# Designing a minibinder against a plasmid stabilization protein

The target is a plasmid stabilization protein from Hyphomicrobiales. Its binding site spans helical residues from R11 to R19 and from E32 to R44, plus the N-terminal residues leading into a strand at A3, V4 and F6.

Target sequence: MRAVVFTHHARSDLRRIMRFIARRSRSKALAETFIAAALARCHRMAVRATEVGRPRPDLGPGYRSLPFGRYLIIHCYEPDRLVIVRILSAYLNADPNAIRAADDDPDDA

Starting binder, 88 residues: MSPVERMRELGATMIIVIGRDRETGRPTLLLAVRNAEELDIIQITASPEELRELLREAAAAASEVRRRRLSDDELVVTFTPKTPEEQQ

Modelled complex:
Amino acid sequence: MRAVVFTHHARSDLRRIMRFIARRSRSKALAETFIAAALARCHRMAVRATEVGRPRPDLGPGYRSLPFGRYLIIHCYEPDRLVIVRILSAYLNADPNAIRAADDDPDDA
Amino acid sequence: MSPVERMRELGATMIIVIGRDRETGRPTLLLAVRNAEELDIIQITASPEELRELLREAAAAASEVRRRRLSDDELVVTFTPKTPEEQQ
């Protein structure tokens, strides 16, 4: 099983989405349900024997996108890790420049 | 500091996705501890006994516990933190 690693930007994306859902729905429970579903999807992606999601060579080598509700999970499989790079609105195409900026972030803990 | 201690100190929601490591058969956990400012995500491989202890400890620190099965292999448990008044 691969370890699941969220980049700093992916965690920031999740925080932003949770705040958006909570404010719009006025329901903390709905925002928490979203995060639970997102974590479960990432965990399942890491457990599977096969790599999932559409290849995205336009974003860089090894990048993939997987639909998740109205969002896309932008990710990259490494031999021992599944890296969650961004979680973006499916209505906004992933911008290669935004993806490269995330990869250059030195605070990826 | 344990995830439950973080939950208590930060007043944070804990969300645990429980699956299974296919190579060892052991429970695997991907958990988030979250409040308005922080989101920590931790992956843990745990024995069944360690999992039971974590869940029991988290439930004791929570005002509400929600369970939802997402698939045959995935269970999600959400622990809502107690308010400061509930902790007194």

The binder presents a face of strands. Its I15, V17, L30 and I41 meet largely nonpolar target surface, while its T13, T28, Q43 and E74 make polar contacts. All structures and binding effects here are computed, not measured in a laboratory. Each mutant is compared with the reference, the best design so far.

## D21->G and E23->D

What follows from shortening these acidic residues in binder strand 1 and a nearby loop?

Prediction: The mutant ranks about the same, and the reference stays. Both residues only graze the target's M1, and neither replacement makes a lasting contact. The binder shifts, trading its T28 hydrogen bond to target H43 for one from its P27 backbone.

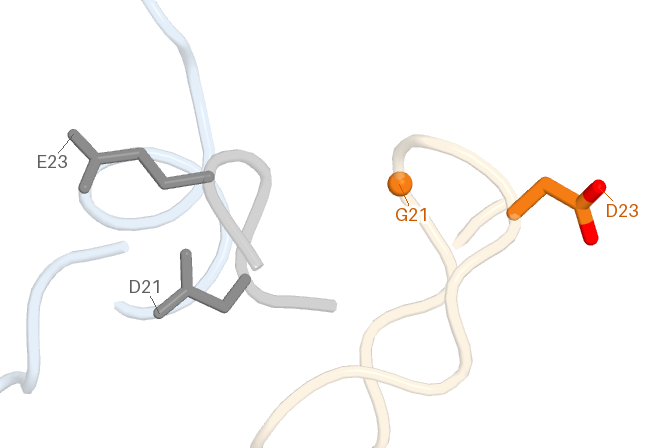
D21->G and E23->D, with the old binder laid onto the new pose, old side chains gray, new ones orange, and no target residue (otherwise blue) near enough to draw. Each close-up shows one of several predicted models, with close polar atoms joined by dashes; the discussion ignores those that don't recur across predictions.

## P27->Y

How does a tyrosine fare at this position in strand 2?

Prediction: Predicted affinity rises sharply, and the mutant becomes the reference. Neither side chain steadily touches the target. Binder E74 gains contact with target H43 as binder T28 loses its hydrogen bond there, which hardly explains the gain. Proline lacks the backbone NH used in strand pairing, so replacing it may improve the binder's own sheet.

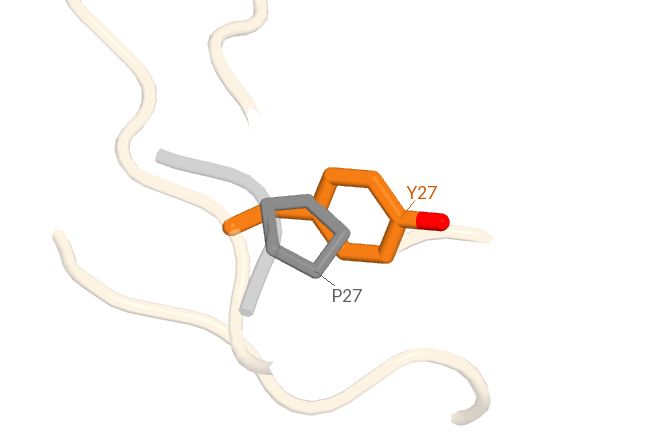
P27->Y, with no target residue near enough to draw.

## I15->H and V17->W

What do two rings do in strand 1?

Prediction: The pair is predicted to be very harmful and is dropped. Binder H15 keeps isoleucine's contacts with target E32 and I35 but loses A36. W17 meets the same target residues as valine: L39, A40 and H43. Binder T13 also loses its hydrogen bond to target E32. The rings may fit poorly against the helix, though neither is tested alone.

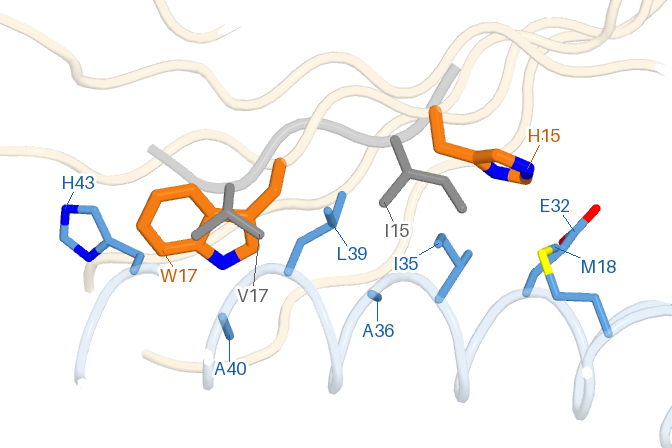
I15->H and V17->W beside target E32, I35, A36, L39, A40 and H43.

## A36->E and L39->N

What happens when a binder loop and strand 3 become more polar?

Prediction: The mutant ranks far worse and is set aside. No reliable bound arrangement emerges. In the reference, binder A36 brushes target R19, and binder L39 rests against target L14 and R15. Asparagine plausibly suits that greasy patch poorly, but the glutamate may contribute too.

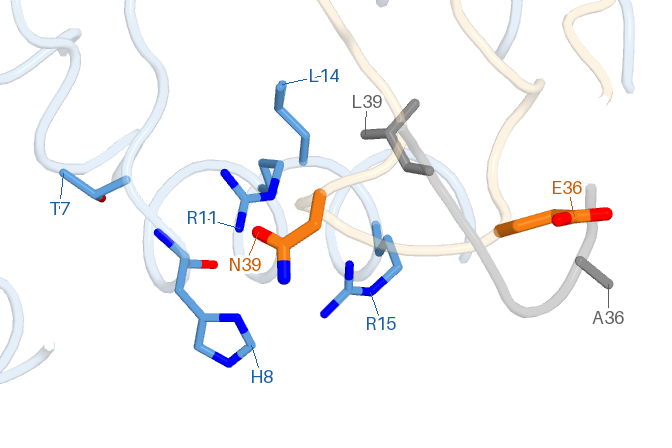
A36->E and L39->N, laid onto the earlier pose, near target R11, L14 and R15.

## R66->L and E74->F

How does the binder respond to losing charges in strands 4 and 5?

Prediction: The predicted effect is negative, so the reference stands. Binder position 66 has no steady target contact either way. F74 keeps glutamate's contacts with target H43 and R44 and adds A40, but cannot form the salt bridge to R44. The added nonpolar contact may not repay that loss.

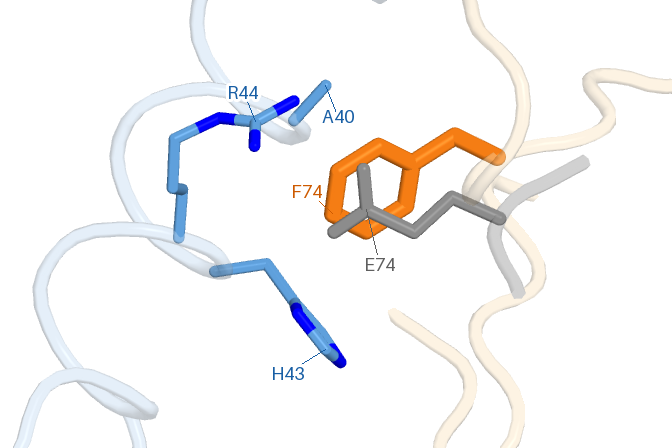
E74->F beside target A40, H43 and R44.

## D21->N and A32->Q

What is the effect of amide side chains in strands 1 and 2?

Prediction: These replacements are expected to reduce affinity greatly and are not kept. The model cannot place the mutant with confidence. Binder D21 has no steady contact in the reference, while A32 lightly touches target I35 and L39. A long polar glutamine may be awkward there, although N21 cannot be excluded as a cause.

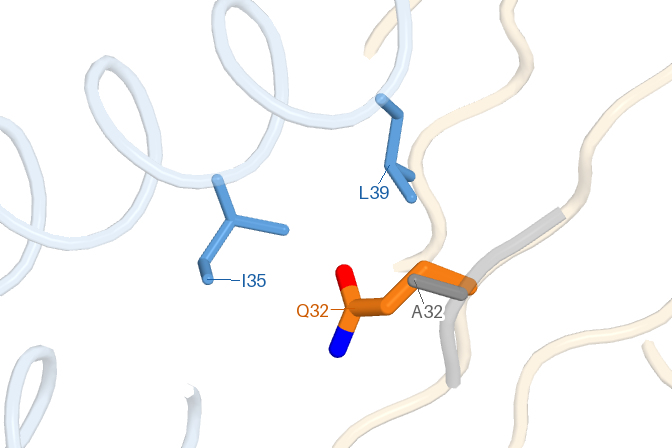
A32->Q near target I35 and L39.

## V17->E and A32->G

What comes of a charge in strand 1 and a glycine in strand 2?

Prediction: Predicted affinity falls steeply, leaving the reference in place. The binding geometry is again uncertain. Binder V17 normally covers target L39, A40 and H43, where burying a carboxylate could be costly. Glycine removes alanine's light contact with target I35 and L39 and may also loosen the strand.

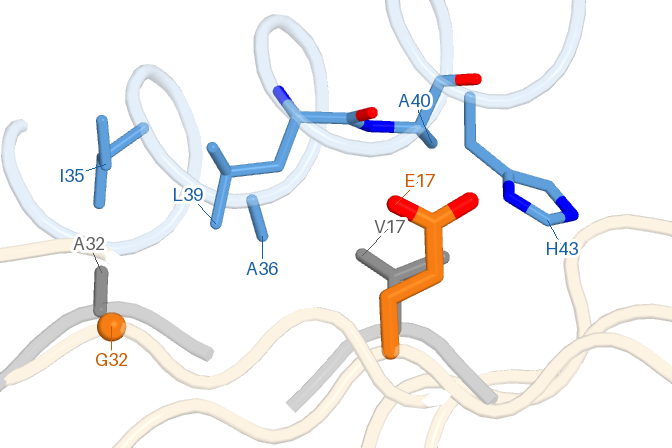
V17->E and A32->G, laid onto the earlier pose, near target I35, A36, L39, A40 and H43.

## D21->E

What does one extra methylene do in strand 1?

Prediction: This mutant ranks much worse and is discarded. Neither acid steadily contacts the target, yet the binder moves. Its T13 and I15 leave target E32, while its I16 and I18 arrive at the same helix. Local contacts do not explain why so small a change has this effect.

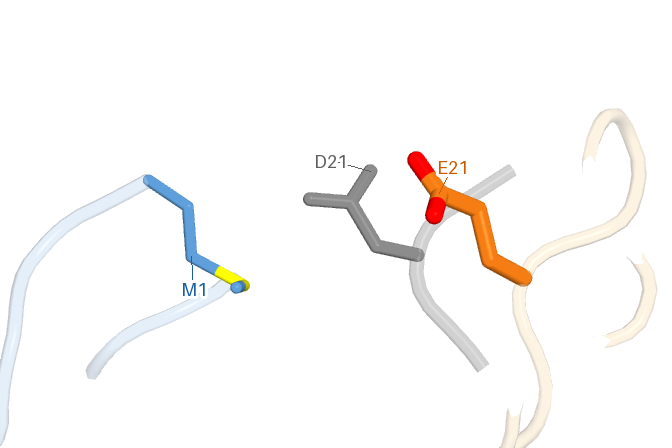
D21->E near target M1.

## L39->F

How does strand 3 take an aromatic residue in place of leucine?

Prediction: The predicted effect is strongly negative, and leucine stays. The leucine lies against target L14 and R15, whereas the mutant has no dependable docked position. Hydrophobic character alone is evidently not enough in this setting.

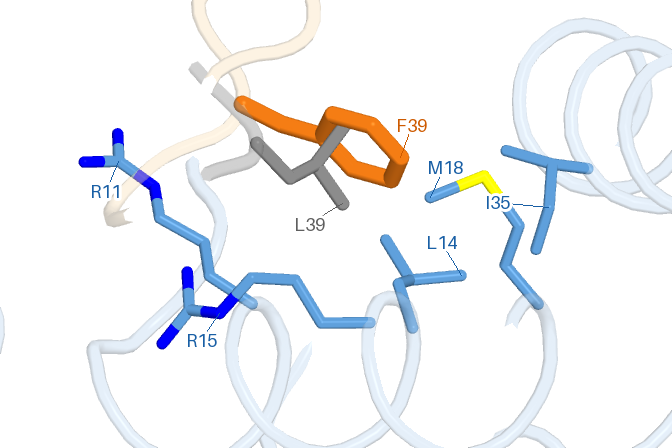
L39->F near target R11, L14, R15, M18 and I35.

## T28->I

What happens when this strand 2 residue trades its hydroxyl for hydrocarbon?

Prediction: The replacement is predicted to be harmful and is not retained. Threonine just reaches target H43, while isoleucine contacts target M1 instead. Binder R66 also gains a salt bridge to target E32. These added contacts leave the decline unexplained.

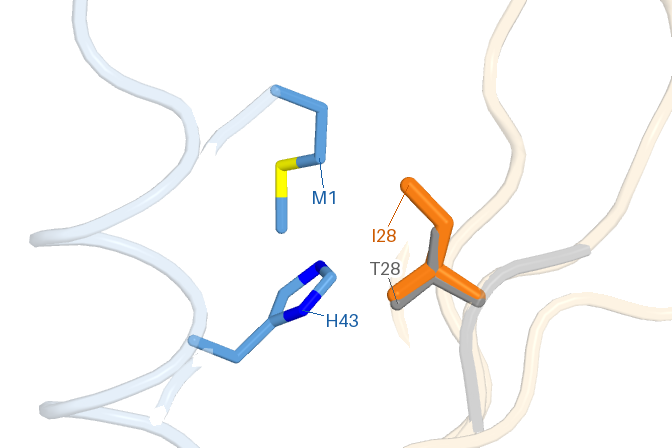
T28->I with target M1 and H43.

## R34->F and L39->F

What about phenylalanines in both strands 2 and 3?

Prediction: Together they are expected to enhance affinity greatly, and this mutant becomes the reference. Binder R34 meets only target M18, whereas F34 also reaches E32 and I35. Binder F39 keeps target L14 and R15 and adds M18 and I35. The rings appear to form a shared hydrophobic patch across the helices.

Since L39->F alone ranks far worse, its effect depends on position 34. R34->F is not tested alone, so the pair is what carries forward.

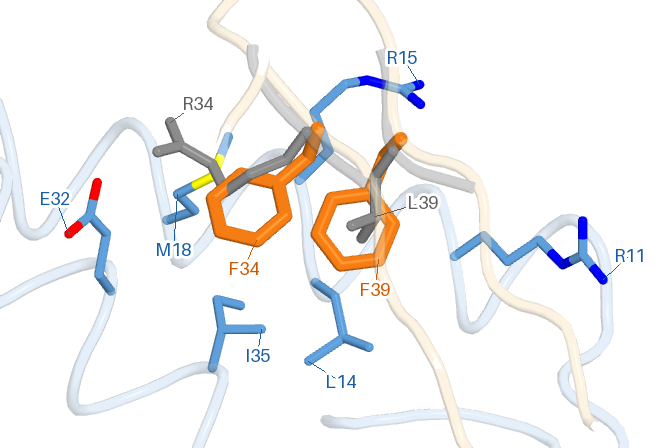
R34->F and L39->F beside target R11, L14, R15, M18, E32 and I35.

## F34->Y and T80->Y

How do tyrosines behave in strands 2 and 5?

Prediction: Predicted affinity is essentially unchanged, so the reference stays. Binder Y34 keeps target M18 but loses E32 and I35. Y80 turns threonine's faint contact with target E32 into packing and a hydrogen bond, while binder T13 loses its bond to that residue. Gains and losses may cancel.

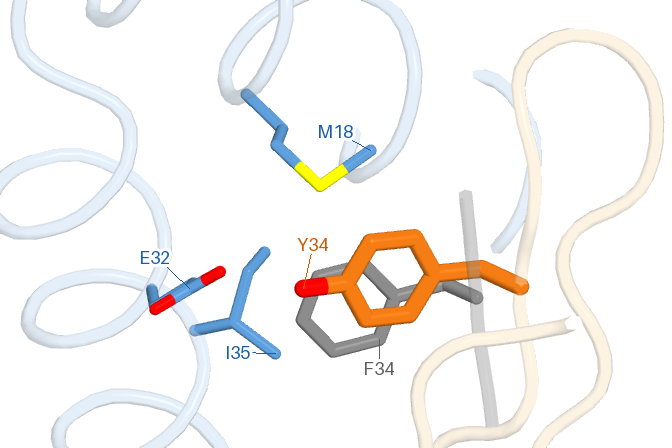
F34->Y near target M18, E32 and I35.

## I15->A

What does trimming this strand 1 side chain do?

Prediction: It is predicted to be harmless, but brings no advantage and is not adopted. Isoleucine touches target E32, I35, A36 and L39; alanine retains only A36. Binder T28 and L30 gain contacts with target H43, perhaps compensating. A well-connected side chain is not necessarily essential.

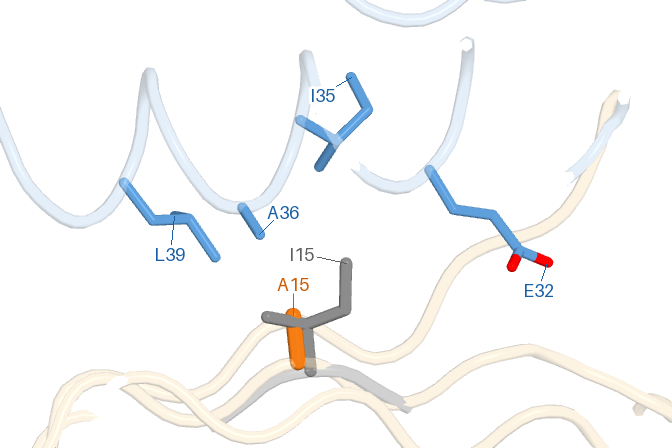
I15->A beside target E32, I35, A36 and L39.

## V17->Y and L30->I

What follows from a ring in strand 1 and a leucine isomer in strand 2?

Prediction: Predicted affinity rises, and both replacements enter the reference. Binder Y17 covers target L39, A40 and H43, as valine does. I30 keeps target V4 and L39 and exchanges F6 for H43. Binder T28 and V76 gain packing, while T13 loses its hydrogen bond to target E32.

The fit around target H43 may improve, but neither replacement can take the credit alone. Y17 also shows that the earlier W17 mutant does not rule out all rings here.

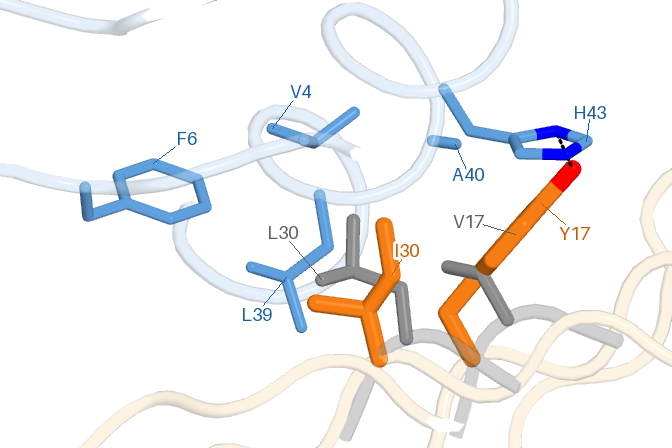
V17->Y and L30->I beside target V4, F6, L39, A40 and H43.

## I15->Q and E37->D

What results from an amide in strand 1 and a shorter acid in a loop?

Prediction: The pair is predicted to be highly harmful and is left behind. Binder Q15 gains a hydrogen bond to the backbone of target E32 but loses I35. Either acid at binder position 37 only skims target R15 and R19. Because alanine is tolerated at 15, misplaced polarity seems a likelier cause than lost packing, though D37 may contribute.

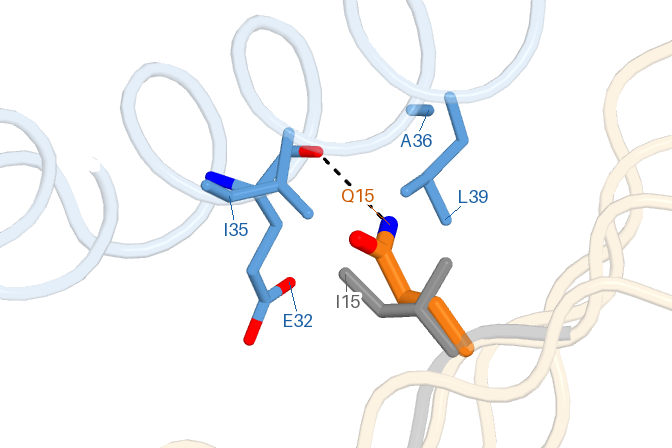
I15->Q near target E32, I35, A36 and L39.

## D21->P and R68->Q

How do these replacements in strands 1 and 4 fare?

Prediction: The predicted effect is neutral, and the reference is kept. Proline gives up aspartate's marginal contact with target M1. Glutamine, like arginine, merely grazes target T33. Little changes at the interface, consistent with the outcome.

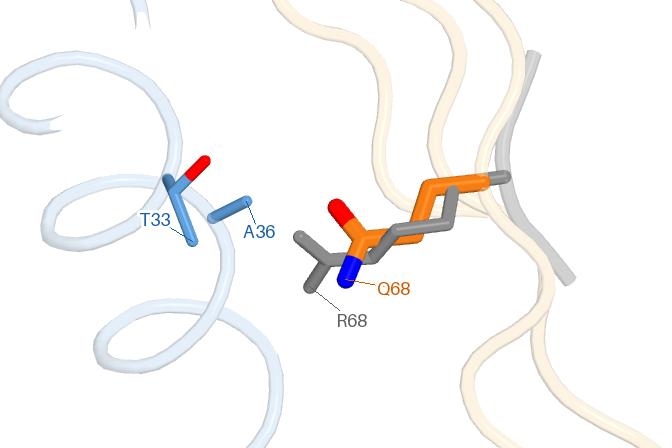
R68->Q near target T33 and A36.

## A32->I and E74->W

What do larger nonpolar residues do in strands 2 and 5?

Prediction: The mutant ranks far worse and is dropped. Binder I32 presses against target L39, which alanine only brushes. W74 touches target M1 and H43 but gives up the R44 salt bridge. Binder I30 also loses target H43. Both crowding and the missing charge are possible causes.

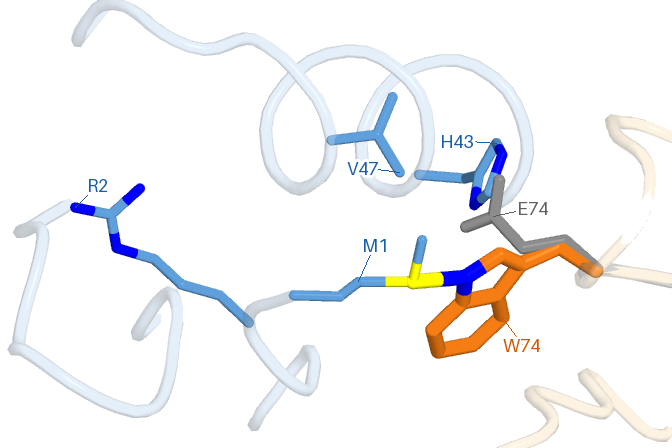
E74->W, with the old binder laid onto the new pose, near target M1, R2, H43 and V47.

## A36->T and I41->L

What is the effect of a loop threonine and a differently branched residue in strand 3?

Prediction: Predicted affinity falls, so the reference holds. Binder A36 makes a backbone hydrogen bond to target R19, which T36 only faintly contacts. L41 keeps target F6 and R11 but loses isoleucine's reach to target L39. Either loss could matter.

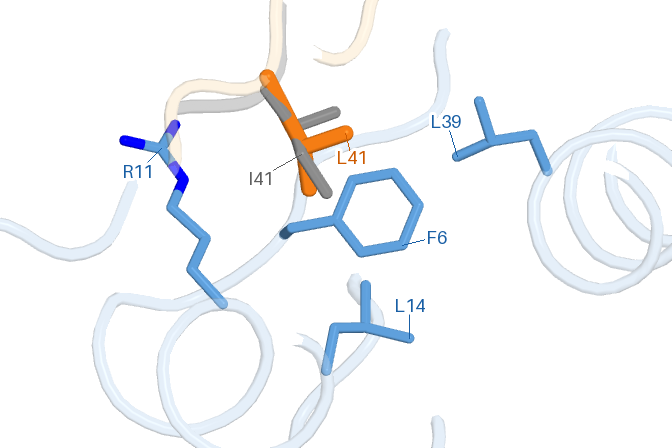
I41->L beside target F6, R11, L14 and L39.

## The best design

The overall best carries V17->Y, P27->Y, L30->I, R34->F and L39->F. It ranks far above the starting binder, and its interface is predicted with confidence.

Final sequence: MSPVERMRELGATMIIYIGRDRETGRYTLILAVFNAEEFDIIQITASPEELRELLREAAAAASEVRRRRLSDDELVVTFTPKTPEEQQ

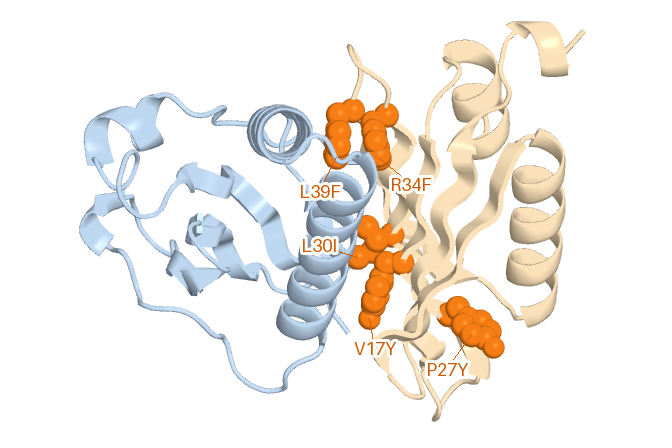
The final complex, with the target pale blue, the binder pale orange and side chains that differ from the start as orange spheres.

## What this target wants from a binder

The predictions favor a largely hydrophobic sheet laid across the target's helices. Binder F34 and F39 work as a pair at target M18, with F39 also reaching R11, L14, R15 and I35. Binder Y17 and I30 cover target L39 and H43, and binder I41 bridges target F6, R11 and L39. Binder position 15 accepts isoleucine or alanine. Away from direct contact, tyrosine is strongly favored over proline at binder position 27.

Polar contacts border this core. Binder E74 pairs with target R44, the binder's A36 backbone bonds to target R19, and binder Q43, never varied, bonds to the backbone of target V4.

On the binder, the predictions argue against F39 with arginine at 34, glutamate at 21 and isoleucine at 28. More tentatively, since the evidence comes from paired replacements, they disfavor polar residues at 15 and 39, an acid or tryptophan at 17, replacing the alanines at 32 and 36, leucine at 41, and swapping the charge at 74 for an aromatic ring.